Scientist: The target is a thioredoxin family protein from Anaerofustis, possibly a single domain of it: MKEDLNIIILTTNWCPHCRKMERVLDNLGVKYKNYDIYKNSEITNKYPLLKLPTTYFLKGEEVVFLIKGTKEEKEVKSLIDKYFV

The starting nanobody, numbered sequentially rather than by an antibody scheme, is: QVQLVESGGGLVQAGDSLRLSCAASGRTSSNYAMGWFRQALGKEREFVAVIIWSYDFTYYTDSVKGRFTISRDNAKNTVYLQMNSLKPEDTAVYYCARWRDADNLDLQGTDAIDYWGQGTQVTVSS

Folding the sequences together gives this model.
Amino acid sequence: MKEDLNIIILTTNWCPHCRKMERVLDNLGVKYKNYDIYKNSEITNKYPLLKLPTTYFLKGEEVVFLIKGTKEEKEVKSLIDKYFV
Amino acid sequence: QVQLVESGGGLVQAGDSLRLSCAASGRTSSNYAMGWFRQALGKEREFVAVIIWSYDFTYYTDSVKGRFTISRDNAKNTVYLQMNSLKPEDTAVYYCARWRDADNLDLQGTDAIDYWGQGTQVTVSS
């Protein structure tokens, strides 16, 4: 179940909200891939940057939910548990 | 409050195209996402497509990628679903939907929707 979870976070270097959202993901103990959009500009063709940060939650290659900006740890956990027990 | 009104459903043959419209009326916030779900007989309502108003971000369920295109007309507060190369498996009631929280987009959860349209039937014969 959890092994189907792929998380992609789109960030930049000087982005306090990006660091906050990364901390949320770290605290939840989930693995994620961080893409700095200036170092990996082509990633935004597949996963557009909607806000700093933008976090995509995938089951396989399918996006099941996404978060624009930051959300509290409990809210993120609730959504993860809904789809990735 | 917001009202969503679908139109454009009907009976077509496999391979045909159909365009659904969803007109939004009432007071709207500046931050919203709209899209489509569908429900085939005996099945649960499933996500089809979403468009986020401010960024023209679109996303589709895998079974319709490359065949369906979601778009919008800001002047008319209308969202369209262009359905090409229709298959019998696309037969369903199609519902226009608006997500409650455009910043936390739960694409698969029907409990994430604050407004539904009445639904429009699409039937694709072989």
């Amino acid at each position: 179940m959890k092994e189907d979870l792929n998380i992609i976070i789109l960030t930049t270097n000087w982005c306090p909200h990006c660091r906050k959202m990364e901390r949320v993901l770290d605290n939840l103990g989930v693995k994620y891939k961080n893409y700095d959009i200036y170092k990996n500009s082509e990633i935004t063709n597949k996963y557009p940057l909607l806000k700093l940060p933008t976090t995509y939650f995938l089951k396989g290659e399918e996006v099941v939910f996404l978060i624009k900006g930051t959300k509290e740890e409990k809210e993120v956990k609730s959504l993860i548990d809904k789809y990735f027990v | 409050q917001v009202q969503l009104v679908e139109s454009g459903g009907g009976l077509v043959q496999a391979g045909d195209s159909l365009r659904l419209s969803c007109a939004a009326s009432g007071r709207t916030s500046s931050n919203y996402a709209m899209g489509w779900f569908r429900q085939a007989l005996g099945k649960e309502r499933e996500f089809v497509a979403v468009i986020i108003w401010s960024y023209d971000f679109t996303y589709y369920t895998d079974s319709v990628k490359g065949r369906f295109t979601i778009s919008r007309d800001n002047a008319k507060n209308t969202v369209y679903l262009q359905m090409n190369s229709l298959k019998p498996e696309d037969t369903a009631v199609y519902y226009c939907a608006r997500w409650r929280d455009a910043d936390n987009l739960d694409l698969q959860g029907t409990d994430a929707i604050d407004y539904w349209g009445q639904g429009t039937q699409v039937t694709v014969s072989s």

Colleague: All structures and outcomes here are computed predictions, not experimental measurements.

Scientist: I'm thinking about L105N+D106Y in the binder's CDR3. Worth it?

Colleague: Probably not; binding is predicted to fall sharply. L105 rests against target L66 and pairs backbones with it, while D106 forms a salt bridge with target K82 and a hydrogen bond with Y83. The variant has no reliable placement, and neither mutation can be blamed alone.

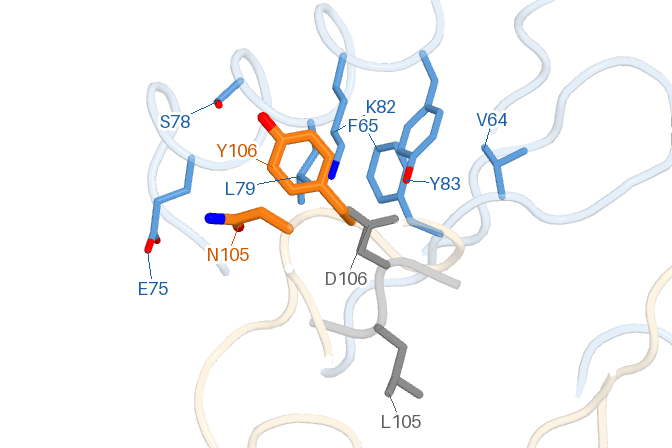
L105N+D106Y overlaid on the earlier pose, with old side chains gray, new ones orange and target residues, including V64, K82 and Y83, blue. In every panel, a dashed line is a polar contact in that particular model; some don't hold up in repeat predictions, and the text doesn't count them.

Scientist: Is F57L, in CDR2, a gain, a loss or neutral?

Colleague: A predicted loss. F57 lies against target L50, Y56 and L66. With leucine the pose becomes uncertain, perhaps because this hydrophobic patch needs the broader ring.

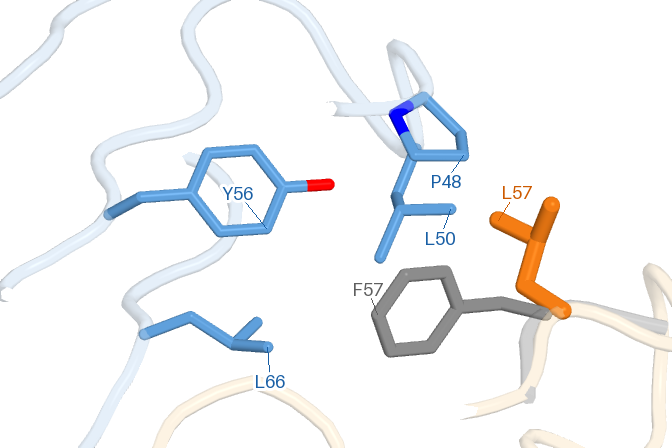
F57L overlaid on the earlier pose, near target L50, Y56 and L66.

Scientist: Would N31S, in CDR1, cost the binder its grip?

Colleague: No, the modelled grip stays about the same. N31 only grazes target K68, and serine makes no lasting contact, so little seems at stake. We keep the starting design.

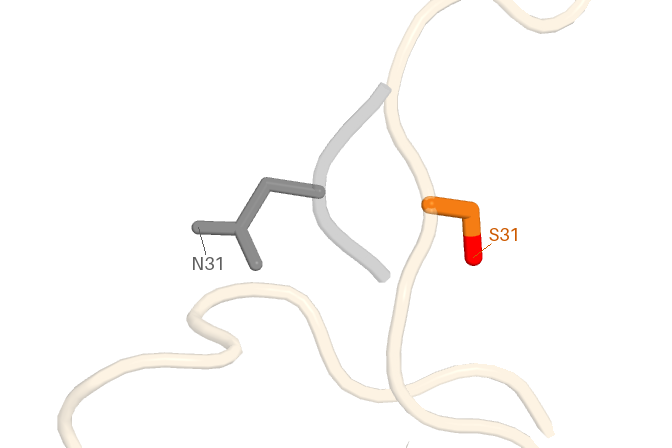
N31S with the old binder overlaid on the new pose and no target residue close enough to draw.

Scientist: With N104W+D106L in CDR3, is binding tightened or loosened?

Colleague: Greatly tightened, by the look of the prediction. N104 touches target K71, whereas tryptophan spreads across F65, I67, L79 and Y83. Leucine at 106 trades aspartate's polar bonds for contact with target V64 and Y83. The pose shifts, and binder Q108 gains hydrogen bonds to the target backbone at V63 and V64. Together, the mutations plausibly bury more hydrophobic surface. This becomes the working design.

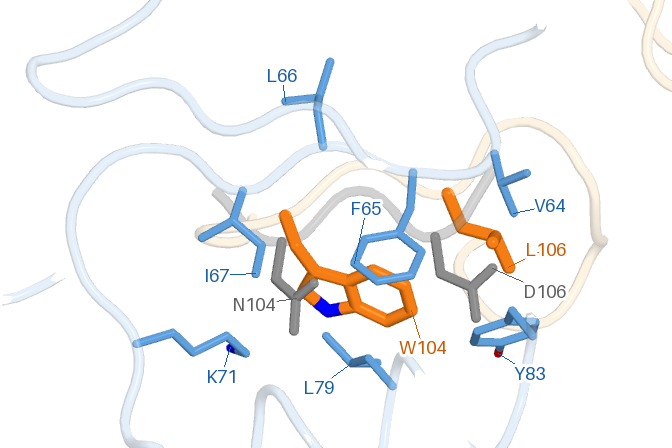
N104W+D106L with target V64, F65, I67, L79 and Y83.

Scientist: Is D103S worth making next door?

Colleague: Probably not; a large drop in binding is expected. Binder D103 pairs backbones with target K68 and forms a salt bridge with K71. Serine has no charge to offer that lysine, which may be why no clear pose emerges.

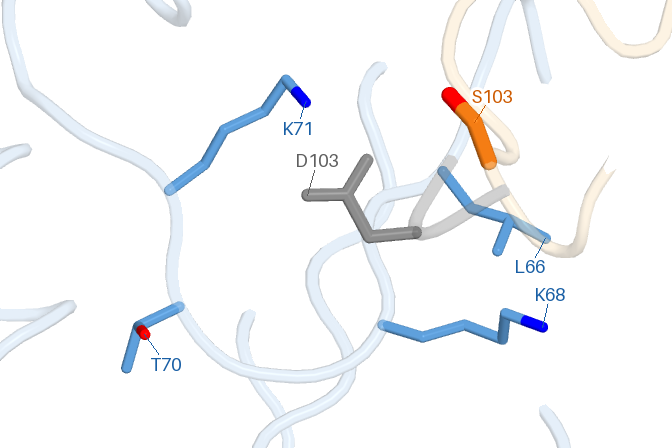
D103S overlaid on the earlier pose, near target K68 and K71.

Scientist: How would you label L105I+L107M?

Colleague: A loss, as modelled. Both binder positions keep their backbone pairing and side-chain contacts along the target strand at V63, V64 and L66, and methionine also reaches L66. However, binder W104 loses touch with target I67. The altered shapes may unsettle the loop, though I can't separate their effects.

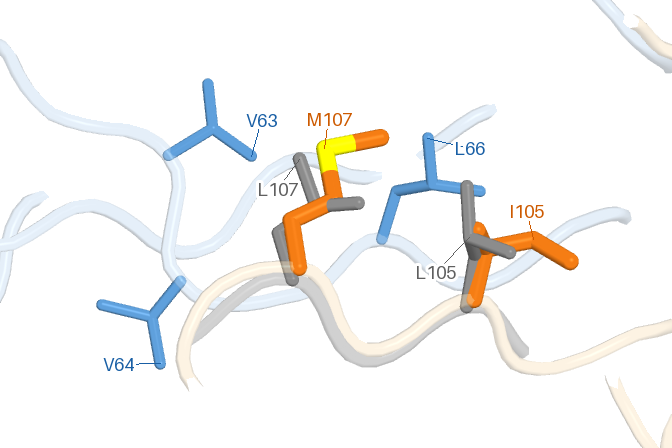
L105I+L107M with target V63, V64 and L66.

Scientist: Would D111F, further along CDR3, weaken the hold?

Colleague: Yes, the predicted hold loosens greatly. In the working design, D111 forms a salt bridge with target K82 and a hydrogen bond with Y83. Phenylalanine can make neither, and the binder finds no dependable position. Lost polarity or added bulk could be responsible.

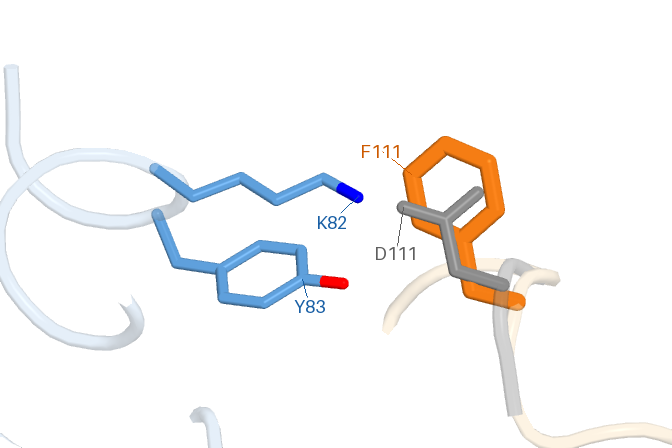
D111F with target K82 and Y83.

Scientist: Does L106D+L107G tighten or loosen binding?

Colleague: It loosens it considerably in the model. Binder L106 covers target V64 and Y83, while L107 touches V63 and pairs backbones with V64. The variant's pose is unresolved. Removing both leucines presumably strips away hydrophobic contact, and glycine may make the loop floppier.

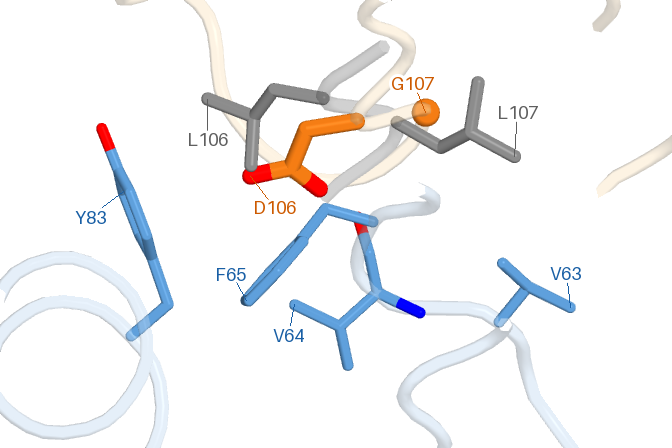
L106D+L107G overlaid on the earlier pose, near target V63, V64 and Y83.

Scientist: What about L105F? Worth trying?

Colleague: Probably not; predicted binding falls steeply. The ring keeps leucine's contacts with target L66 and adds K68, but binder F57 comes away from target L50. Extra bulk here may disturb how CDR2 sits.

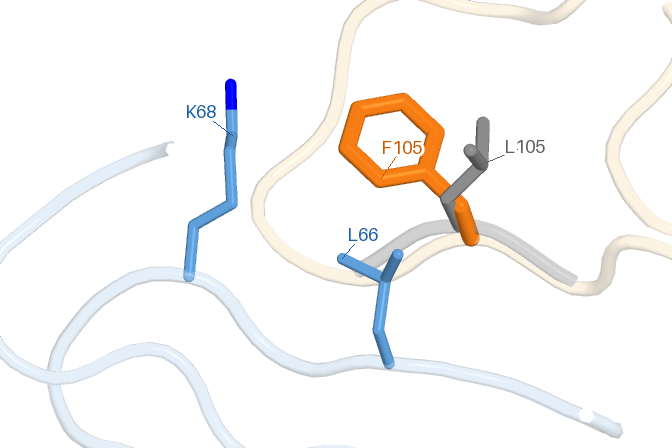
L105F with target L66 and K68.

Scientist: And L106F: gain, loss or neutral?

Colleague: A large predicted loss. Leucine fits against target V64 and Y83, but with phenylalanine the placement is uncertain. Both are hydrophobic, so size and shape probably matter too.

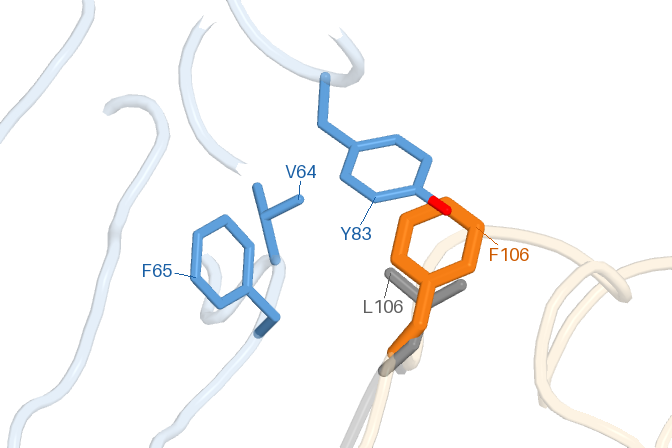
L106F with target V64, F65 and Y83.

Scientist: Would the binder lose grip with L106R+D111G?

Colleague: Yes, much of it, according to the prediction, and no trustworthy pose remains. The mutations remove leucine's contact with target V64 and Y83 and aspartate's bonds to K82 and Y83. Arginine also brings positive charge near target K82. Either mutation could be the cause.

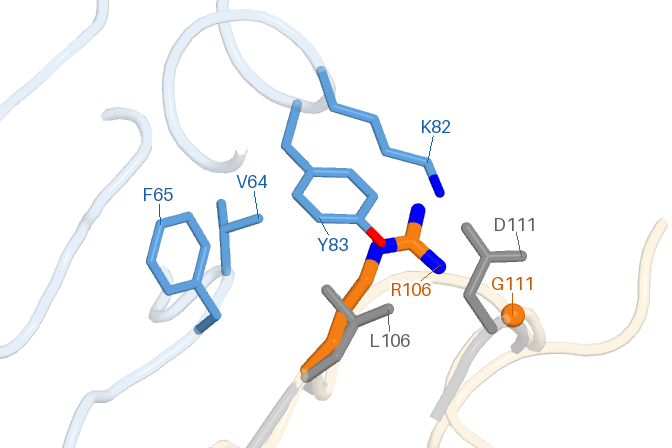
L106R+D111G with target V64, K82 and Y83.

Scientist: With A102D in CDR3, is binding tighter or looser?

Colleague: Tighter, going by the model. Both residues hydrogen-bond to target K68 through their backbone, so the contacts don't explain it. Negative charge may suit the target's lysines in this region, but that is a guess. A102D joins the working design.

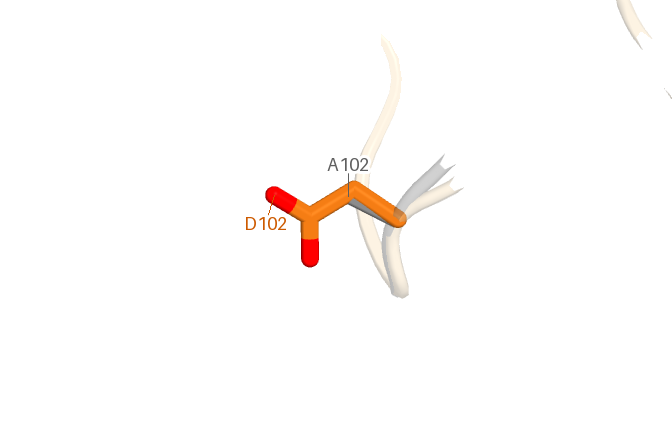
A102D, with no target residue close enough to draw.

Scientist: I'm considering D103E. Is it worthwhile?

Colleague: Probably not; binding is expected to fall a long way. Backbone pairing with target K68 survives, but the salt bridge with K71 goes, and binder W104 now touches that lysine. Given serine's result too, the site seems to need both aspartate's charge and its shorter reach.

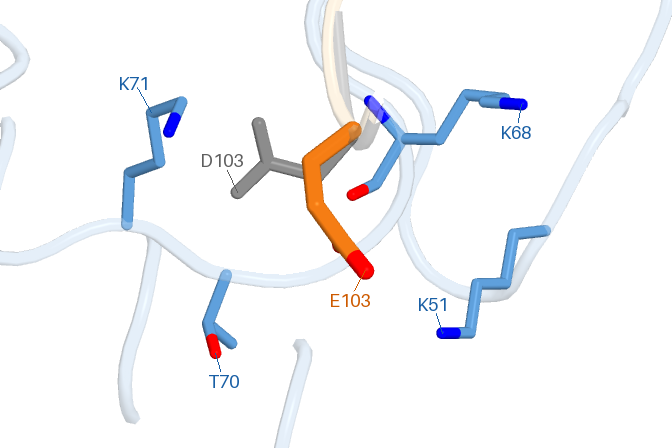
D103E with target K68 and K71.

Scientist: What label does the reversion W104N get?

Colleague: A large computed loss. Asparagine touches target I67 and K71 but gives up tryptophan's contacts with F65, L79 and Y83. Since binder L106 is still present, this isolates tryptophan's contribution, which probably comes from covering that hydrophobic patch.

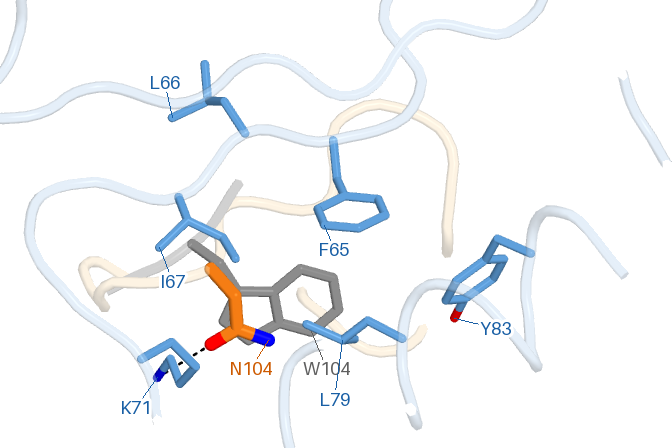
W104N with target F65, I67, K71, L79 and Y83.

Scientist: Would Q108R, in CDR3, loosen the grip?

Colleague: No, the grip is predicted to tighten. Glutamine's hydrogen bond to target E62 becomes a salt bridge, and backbone pairing with V64 holds. In CDR2, binder Y55 gains contact and a hydrogen bond with target K68, and F57 reaches target L49. These gains apparently outweigh arginine's closeness to positive target K59 and the loss of bonds from binder 108 and Y59 to the target's V63 backbone. The salt bridge from binder D111 to target K82 also goes. The working design takes on Q108R.

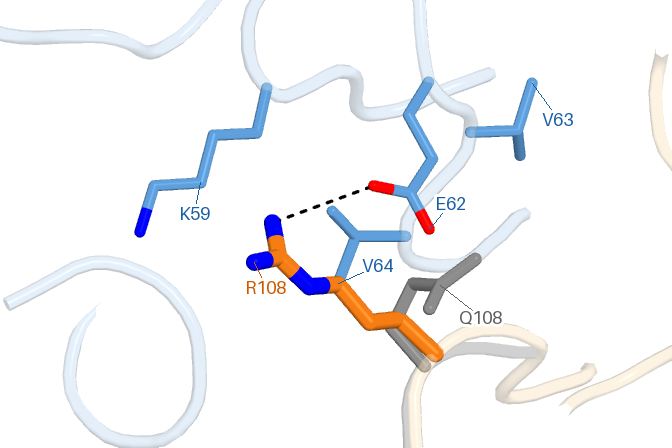
Q108R with target K59, E62, V63 and V64.

Scientist: Does L106D alone tighten or loosen things?

Colleague: It loosens the modelled binding greatly. Aspartate recovers its bonds to target K82 and Y83 but leaves V64. Binder I52 loses target L50, binder Y55 loses target K68, and binder D62 comes close to the like-charged target E62. So leucine matters in its own right, seemingly offering a fit that the restored polar bonds can't replace.

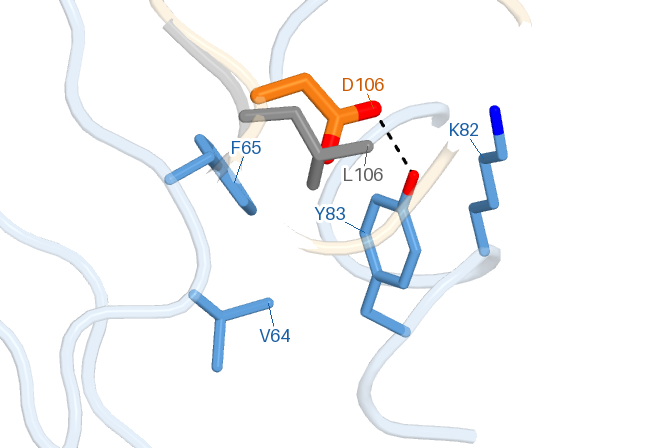
L106D with target V64, K82 and Y83.

Scientist: Is Y59K, in the binder's CDR2, worth it?

Colleague: Probably not; a marked fall in binding is predicted. Tyrosine lies against target P48 and V63, whereas lysine only brushes V63. Binder Y55 exchanges target K68 for a hydrogen bond to the L50 backbone, and F57 loses target L49. Binder D111 regains target K82, apparently too little to offset the missing ring.

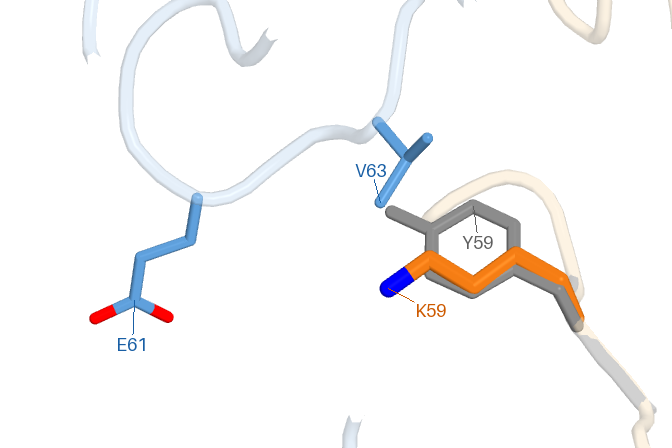
Y59K with the old binder overlaid on the new pose, near target E61 and V63.

Scientist: Which design comes out best overall?

Colleague: The one carrying A102D+N104W+D106L+Q108R, with a confidently modelled interface and far better predicted binding than the start: QVQLVESGGGLVQAGDSLRLSCAASGRTSSNYAMGWFRQALGKEREFVAVIIWSYDFTYYTDSVKGRFTISRDNAKNTVYLQMNSLKPEDTAVYYCARWRDDDWLLLRGTDAIDYWGQGTQVTVSS

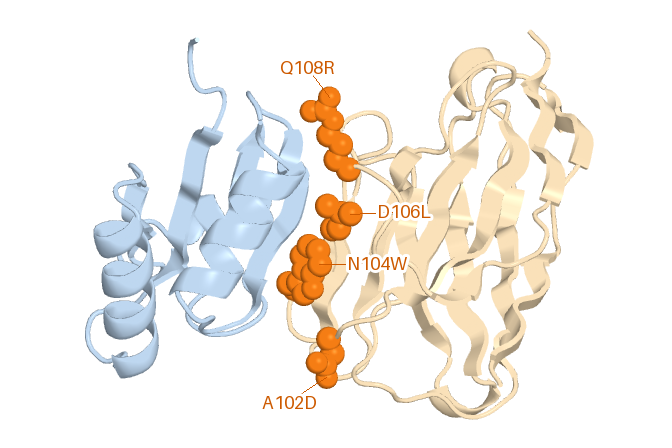
The final complex, with the target pale blue, the binder pale orange and side chains that differ from the start as orange spheres.

Scientist: So what does this target want from a binder?

Colleague: The predictions favor a CDR3 that pairs backbones with the target strand at V64, L66 and K68, with hydrophobic side chains of the appropriate shape alongside. That means tryptophan at binder 104 over target F65, I67, L79 and Y83, and leucines at binder 105, 106 and 107, although 107 is never changed alone.

Around that core, they favor aspartate at binder 103 for target K71 and arginine at 108 for target E62. Aspartates are also preferred at binder 102 and 111, for less certain reasons. In CDR2, aromatic F57 and Y59 cover target P48, L49, L50, V63 and L66, while binder 31 seems to matter little.

The predictions argue against phenylalanine at binder 105, 106 or 111, changing the length or charge of D103, removing the rings at 57, 59 or 104, and trading L106's hydrophobic fit for a salt bridge.